User: What surface of the target does this binder cover?

Expert: The target is an N-acetyltransferase domain-containing protein from the Patescibacteria group. The binder, a 94-residue minibinder, covers an exposed helical face and a neighbouring strand and loop. All structures and binding effects here come from computational prediction, not measurement.

User: The target sequence is: MDISVRQMKDSDYEAVHHIDILTQKQYLGDEFDHLSEEKQEKHLVSRISEFLINVNTGFCFVAEDEGKIIGFLLAHETLPFHGKLYIRYVGLDPKYQGKGLGVLMCNELVKKAYENNIEQITALINLDNPQSLKLCEKVGFIIKDRKEAVLEL

The starting binder, our first reference, is: GLYYEIRDRDVIAAALGARVEGDRVILFLAVDLRYLSEEKAREIVDYIRRLLGRRPDIRIKSVIEGVIYYEFSAPREYAEAVERVAAEVVERFR

The two are predicted to dock like this:
């Protein structure tokens, strides 16, 4: 297994989309499989625009195993504070999870961030997702608690 | 670079971004024609042109599944204006 990380390109969409589907199914488990085909498709629809814009902002990466894309990271800068990145997604083919590859992609993001005068990288982990918490701890994120207030209308 | 969305419920109908590249600043716009009409897409493009005050170099690329991708390129000294334009487009067309 020969893993490398590089910047994401427009031509990576099909591979990234495939991994995104695999990770979404894994995360949702039986609940996703029980959704109607219409709801499944709706859940995954419209990521093309998000992909195209994020990849062209320059903070997105893919992990490759001998040229095959097996993971991705999407990130972008946030307003109103230039110099801050937000990690939108990190996805790995289930067969490649638990091997430190998320850390590898995050390290490349950190290198790119230094090159671009980025002062802070943030992510929101507001689901029961111990894999993402462990990744953040390994990379060196400080985990903060935050209250979410919701008013239903 | 910066990132913005215009959503219709669960779907991203359009997305915008901005990035400085060398001596240029680029505003990116992706429009998903499955969820926005061509007429609405033209309204967004025309609004961007009015806000920039010039005819930027526009490159159009239909990349995937009916999504049209535009680049609006201007000299780097307009970077703050381009950022404001992106935010105003999102407010106008949400």
């Amino acid at each position: 297994m020969d893993i490398s990380v590089r910047q994401m390109k427009d031509s990576d969409y099909e591979a990234v989309h495939h991994i995104d589907i695999l990770t979404q199914k894994q995360y949702l488990g039986d609940e996703f499989d029980h959704l109607s085909e219409e709801k499944q498709e709706k859940h995954l629809v419209s990521r093309i625009s998000e992909f195209l814009i994020n990849v062209n902002t320059g903070f997105c990466f893919v992990a490759e195993d001998e040229g095959k894309i097996i993971g991705f990271l999407l990130a972008h800068e946030t307003l109103p504070f230039h110099g801050k990145l937000y990690i939108r997604y990190v996805g790995l083919d289930p067969k490649y999870q638990g091997k430190g590859l998320g850390v590898l992609m995050c390290n490349e993001l950190v290198k790119k961030a230094y090159e671009n005068n980025i002062e802070q990288i943030t992510a929101l982990i507001n689901l029961d997702n111990p894999q993402s918490l462990k990744l953040c701890e390994k990379v060196g994120f400080i985990i903060k608690d935050r209250k979410e207030a919701v008013l239903e209308l | 670079g910066l990132y913005y969305e215009i959503r219709d419920r669960d779907v991203i109908a359009a997305a915008l971004g901005a990035r400085v590249e060398g001596d240029r600043v680029i505003l990116f716009l992706a429009v998903d024609l499955r969820y926005l009409s061509e007429e609405k897409a033209r309204e967004i493009v025309d609004y961007i042109r009015r806000l920039l005050g010039r005819r930027p170099d526009i490159r159009i690329k239909s990349v995937i599944e009916g999504v049209i991708y535009y680049e609006f390129s201007a000299p780097r000294e307009y970077a703050e204006a381009v950022e404001r334009v992106a935010a105003e487009v999102v407010e106008r067309f949400r």

Binder Glu5 sits near the like charge of target Glu50, which binder Ile12 rests against. After p.Glu5Pro + p.Ile12Val, how well does it bind?

Expert: Probably less well, and no reliable pose is predicted. Proline removes the repulsion but may disrupt the first strand, while valine shortens a contact. Either swap could be responsible.

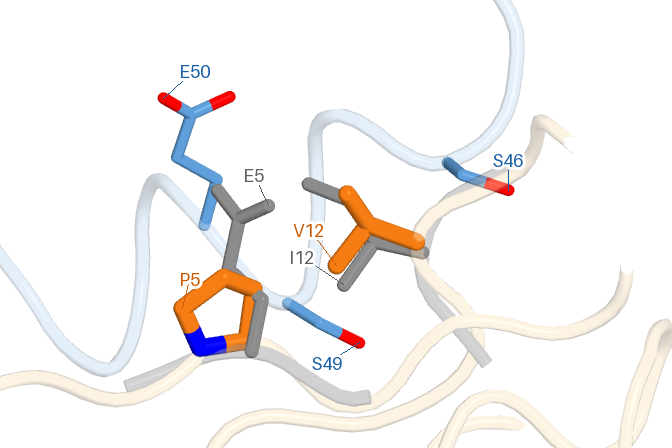
Close-up of p.Glu5Pro + p.Ile12Val on the earlier pose, with old side chains gray, new ones orange, and target Ser46, Ser49 and Glu50 blue. Here and below, any dashes link polar atoms that lie close in one sampled model; the text goes by what most predictions agree on, which may be fewer bonds.

User: Binder Ala15, in the second strand, meets target Ser49 and Ile53; binder Tyr35, in a loop, meets target Val45. Does p.Ala15Val + p.Tyr35Leu weaken or strengthen the association?

Expert: It is predicted to weaken it, leaving the placement uncertain. Valine may crowd a spot that fits alanine, though losing the tyrosine ring could also matter.

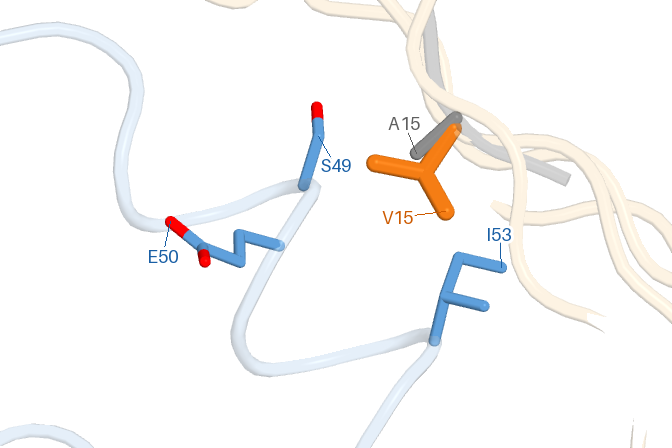
The p.Ala15Val swap on the earlier pose, with target Ser49, Glu50 and Ile53.

User: Binder Glu65, in a loop, leans on target Ile48. Is p.Glu65Arg predicted to bind more strongly?

Expert: No, it appears to bind more weakly, with no dependable docking. Reversing the charge here seems unhelpful, although acidic target Glu14 is nearby.

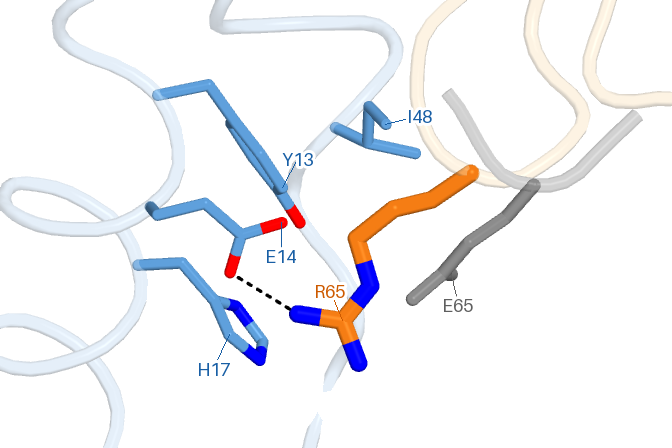
The p.Glu65Arg swap beside target Tyr13, Glu14, His17 and Ile48.

User: Binder Tyr3 nestles among target Glu50, Ile53, Asn54 and His76, and binder Phe28 lies against target Asn56. Does p.Tyr3Asp + p.Phe28Tyr give the target a stronger partner?

Expert: No, a weaker one is predicted, without a settled pose. Aspartate plausibly hurts by replacing a broad ring with a negative charge near target Glu50, but the two swaps are not separated.

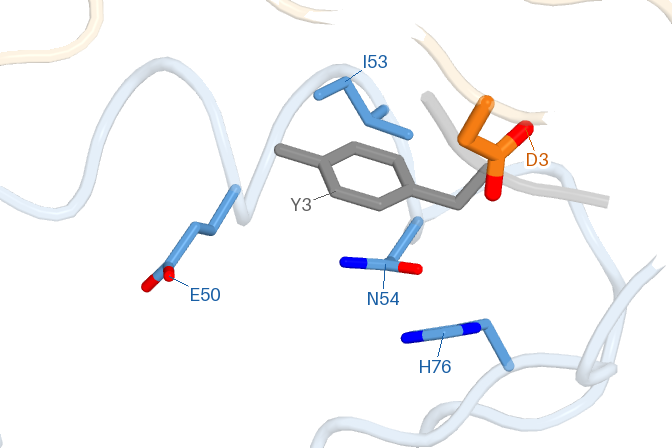
The p.Tyr3Asp swap among target Glu50, Ile53, Asn54 and His76.

User: Binder Gly17 and Leu29, in the second and third strands, only graze target Ile53. How does binding fare after p.Gly17Leu + p.Leu29Val?

Expert: It is probably worse, and the model cannot place this mutant with confidence. Adding bulk where glycine had no side chain might obstruct the target's helix, or trimming the leucine might loosen the binder's fold.

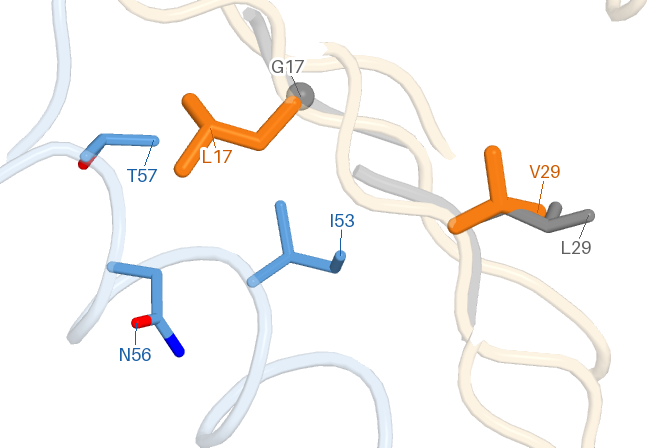
The p.Gly17Leu + p.Leu29Val swaps on the earlier pose, with target Ile53, Asn56 and Thr57.

User: Binder Val11, in a loop, touches target Ser46. Does p.Val11Gly weaken or strengthen the association?

Expert: The prediction is a weakening, with no trustworthy pose. Glycine gives up the side-chain contact and probably makes the loop floppier.

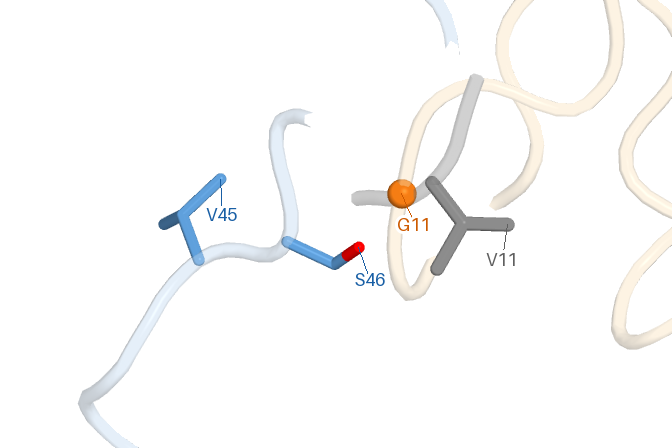
The p.Val11Gly swap near target Val45 and Ser46.

User: Binder Gly1 forms backbone hydrogen bonds with target Thr57 and Glu77, while binder Glu83, in a helix, hydrogen-bonds to target His82. Is p.Gly1Asn + p.Glu83Gln predicted to bind more strongly?

Expert: No, more weakly, and its position is unresolved. A side chain may hinder the terminus's close approach, or neutral glutamine may suit the histidine less well.

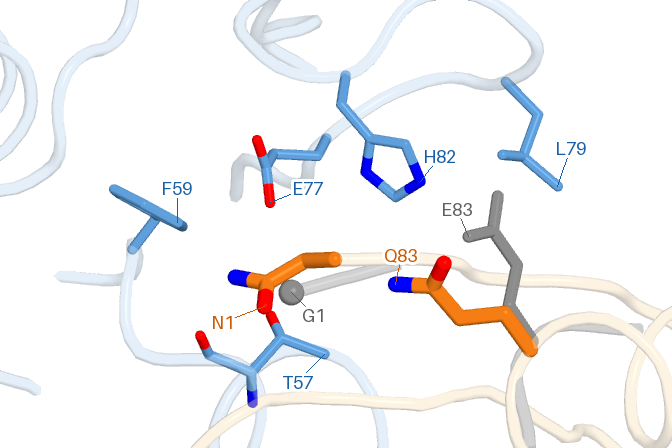
The p.Gly1Asn + p.Glu83Gln swaps on the earlier pose, with target Thr57, Glu77 and His82.

User: Binder Leu16, in the second strand, just brushes target Ile53. Would p.Leu16Pro make a stronger partner?

Expert: No, the model expects a weaker one and finds no convincing arrangement. Proline lacks a backbone amide hydrogen, so it likely distorts the strand that presents binder Ala15.

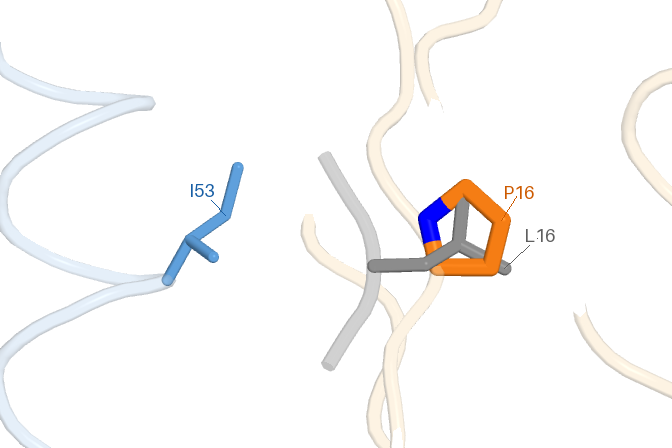
The p.Leu16Pro swap near target Ile53.

User: Binder Ile64, in the fourth strand, contacts target Tyr13. Binder Tyr69, in the fifth, covers target Ile53 and Asn56 and hydrogen-bonds to the latter. After p.Ile64Arg + p.Tyr69Phe, how well does it bind?

Expert: Probably far better, and this mutant becomes the reference. Binder Arg64 forms a salt bridge with target Glu14, hydrogen-bonds to the backbone of target Asp10, and lies along target Tyr13 and Ile48. Binder Phe69 gives up the hydrogen bond but touches target Leu52 as well as Ile53 and Asn56. A long cation seems suited to the acidic patch, and a nonpolar ring to the hydrophobic one, though neither swap can take sole credit.

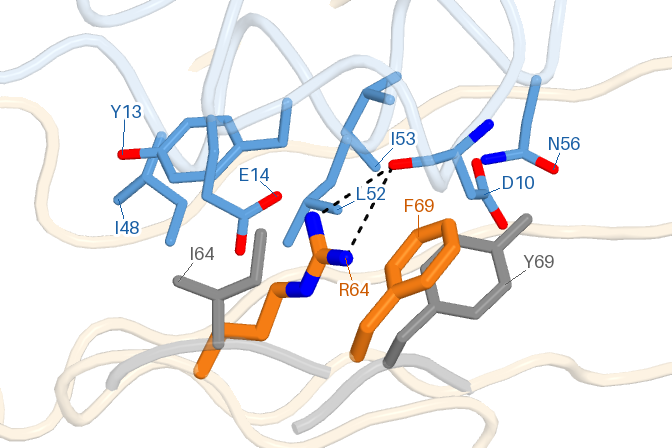
The p.Ile64Arg + p.Tyr69Phe swaps with target Asp10, Tyr13, Glu14, Ile48, Leu52, Ile53 and Asn56.

User: Binder Tyr35 now has no consistent contact, while binder Phe69 covers target Leu52, Ile53 and Asn56. Does p.Tyr35Leu + p.Phe69Tyr weaken or strengthen the association?

Expert: It weakens it greatly in the prediction, and no firm pose remains. The restored hydroxyl may fit poorly beside target Leu52. However, p.Tyr35Leu also appeared in an earlier weaker mutant, so it remains a suspect.

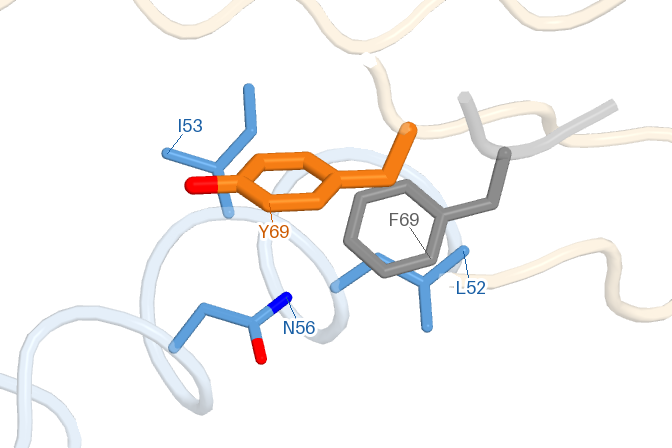
The p.Phe69Tyr swap beside target Leu52, Ile53 and Asn56.

User: Binder Ala13 sits in a loop, making no lasting contact with the target. Is p.Ala13Pro predicted to bind more strongly?

Expert: Yes, it appears to, and the swap joins the reference. Proline makes no lasting contact either, so contacts do not explain the gain. It may stiffen the loop that carries binder Ile12.

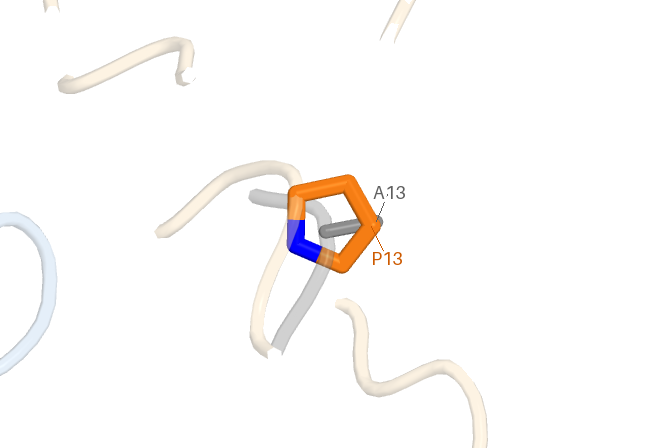
The p.Ala13Pro swap, with no target residue close enough to draw.

User: Binder Tyr3 rests on target Ile53 and His76, and binder Phe69 on target Leu52, Ile53 and Asn56. Does p.Tyr3Leu + p.Phe69Trp give a stronger partner?

Expert: No, a much weaker one is predicted, with no credible docking. Leucine may not replace tyrosine's flat surface, and tryptophan may be too large for its site; either could account for the loss.

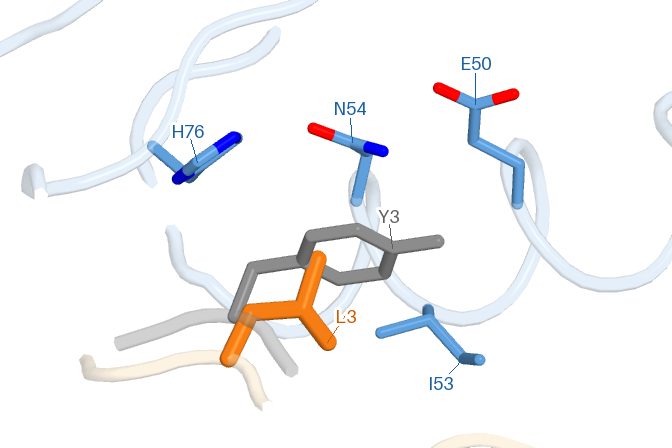
The p.Tyr3Leu swap among target Glu50, Ile53, Asn54 and His76.

User: Binder Tyr78 is a loop residue without a regular target contact. How well does p.Tyr78Lys bind?

Expert: Probably far less well, and the pose becomes unreliable. Interface contacts offer no explanation; the ring may support the binder's own structure.

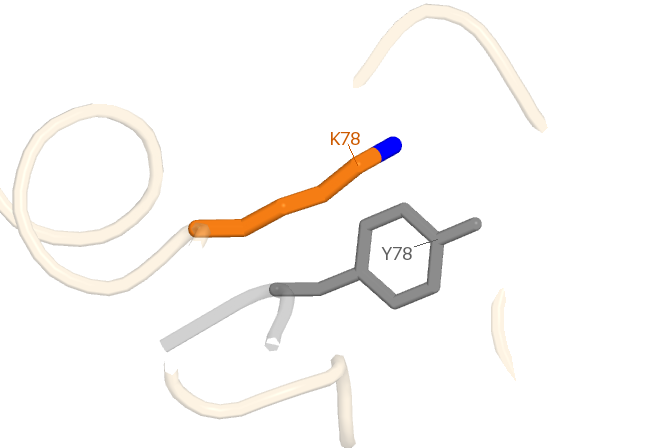
The p.Tyr78Lys swap, with no target residue within drawing range.

User: Binder Ile58 and Ile60, in the fourth strand, have no persistent contact with the target. Does p.Ile58Tyr + p.Ile60Val weaken or strengthen the association?

Expert: It is predicted to strengthen it, so both swaps enter the reference. Neither new residue engages the target consistently, but binder Phe28 gains contact with target Thr57. The pair may subtly adjust how the binder's sheet sits.

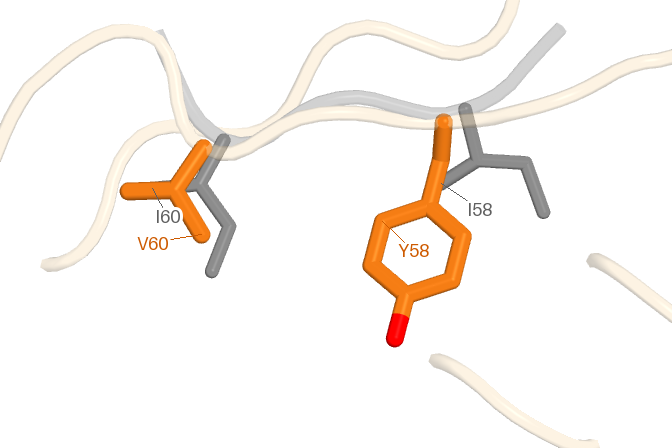
The p.Ile58Tyr + p.Ile60Val swaps, with no target residue near enough to show.

User: Binder Tyr3 lies against target Glu50, Ile53 and His76, and binder Tyr4, in the first strand, against target Leu79. Is p.Tyr3Glu + p.Tyr4Phe predicted to bind more strongly?

Expert: No, much more weakly, and its placement is doubtful. As with aspartate, an acid replacing the ring near target Glu50 is a plausible cause, although the lost hydroxyl of binder Tyr4 may contribute.

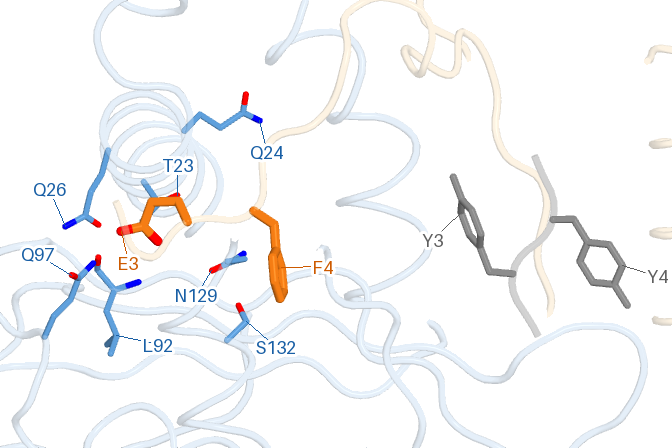
The p.Tyr3Glu + p.Tyr4Phe swaps on the earlier pose, with target residues including Thr23, Gln24, Gln26 and Leu92.

User: Binder Glu65 now sits close to the like charge of target Glu14. Would p.Glu65Lys make a stronger partner?

Expert: No, a weaker one is expected. Lysine does form a salt bridge with target Glu14 and touches target Ile48, and binder Glu83 gains contact with target His82. But binder Leu2 loses target Pro80, and binder Phe28 loses target Thr57. The local gain may come at the cost of the wider fit; arginine here also fared worse.

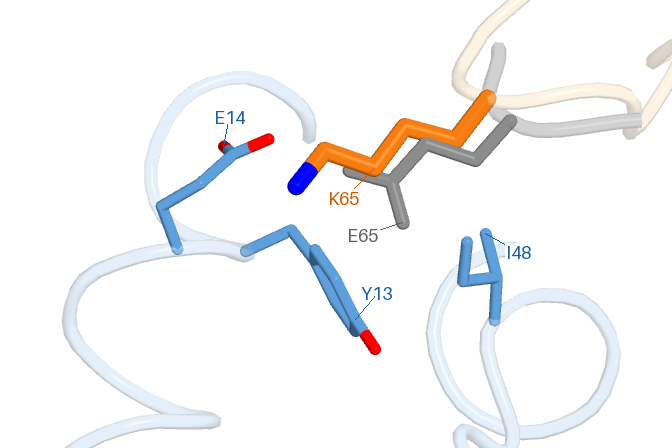
The p.Glu65Lys swap beside target Tyr13, Glu14 and Ile48.

User: Binder Leu2 fits along the target stretch from Glu77 to His82, and binder Phe69 meets target Leu52 and Asn56. After p.Leu2Phe + p.Phe69Val, how well does it bind?

Expert: Probably less well. Binder Phe2 only skims target Thr57 and Glu77, and binder Val69 keeps just target Leu52. Binder Gly1 loses its backbone-to-backbone hydrogen bonds, and binder Phe28 leaves target Thr57. New contacts from binder Ile12, Lys61 and Arg64, to target Ser49, Asn56 and Leu52 respectively, apparently do not compensate. The larger ring may dislodge the terminus, while valine may be too short.

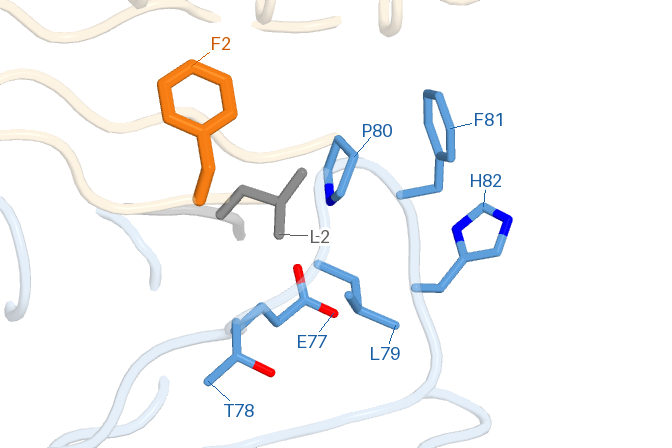
The p.Leu2Phe swap beside the target stretch from Glu77 to His82.

User: In a binder loop, Arg34 lightly touches target Ile48, and Tyr35 target Ser46. Does p.Arg34Leu + p.Tyr35Ser weaken or strengthen the association?

Expert: A large weakening is predicted, with no well-defined pose. Such faint contacts hardly explain it, so these residues may help shape the loop.

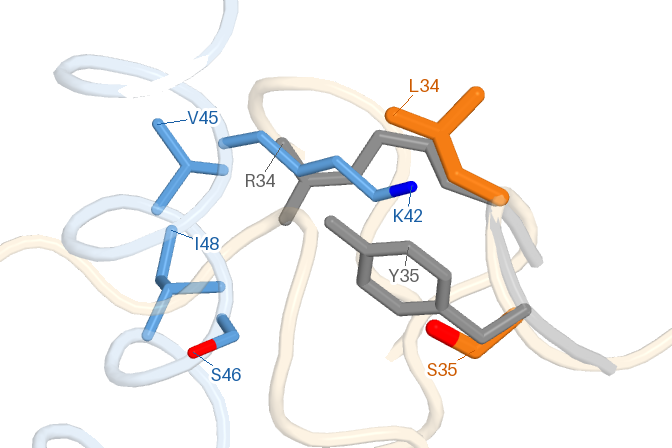
The p.Arg34Leu + p.Tyr35Ser swaps on the earlier pose, with target Lys42, Val45, Ser46 and Ile48.

User: Which design comes out best overall?

Expert: The one carrying p.Ala13Pro + p.Ile58Tyr + p.Ile60Val + p.Ile64Arg + p.Tyr69Phe. It is predicted to bind far better than the start, with a confidently modelled interface.

Its sequence is: GLYYEIRDRDVIPAALGARVEGDRVILFLAVDLRYLSEEKAREIVDYIRRLLGRRPDYRVKSVREGVIFYEFSAPREYAEAVERVAAEVVERFR

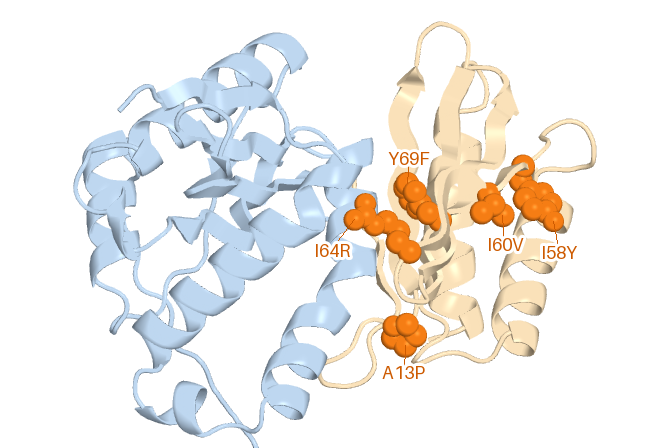
The final complex, with the target pale blue, the binder pale orange, and side chains that differ from the start as orange spheres.

User: What does this target want from a binder?

Expert: The predictions favor close, mostly nonpolar coverage of the target's helix. Binder Ala15 and Ala30 offer small side chains to target Ser49 and Ile53, binder Val67 meets target Ile48, and binder Phe69 and Phe28 lay rings around target Asn56. At the acidic patch of target Asp10 and Glu14, they favor the long cations of binder Lys61 and Arg64.

They also favor keeping the binder's N-terminus: Gly1 for backbone hydrogen bonds, Leu2 along the target's loop, and aromatic Tyr3 against target Ile53 and His76. Away from direct contact, binder Pro13 and the Tyr58 and Val60 pair appear helpful.

The predictions argue against proline in the binder's strands, glycine at binder position 11, a positive charge at 65, and lysine at 78. Replacing binder Tyr3, Tyr35 or Phe69 also looks risky, although those swaps always came paired with another.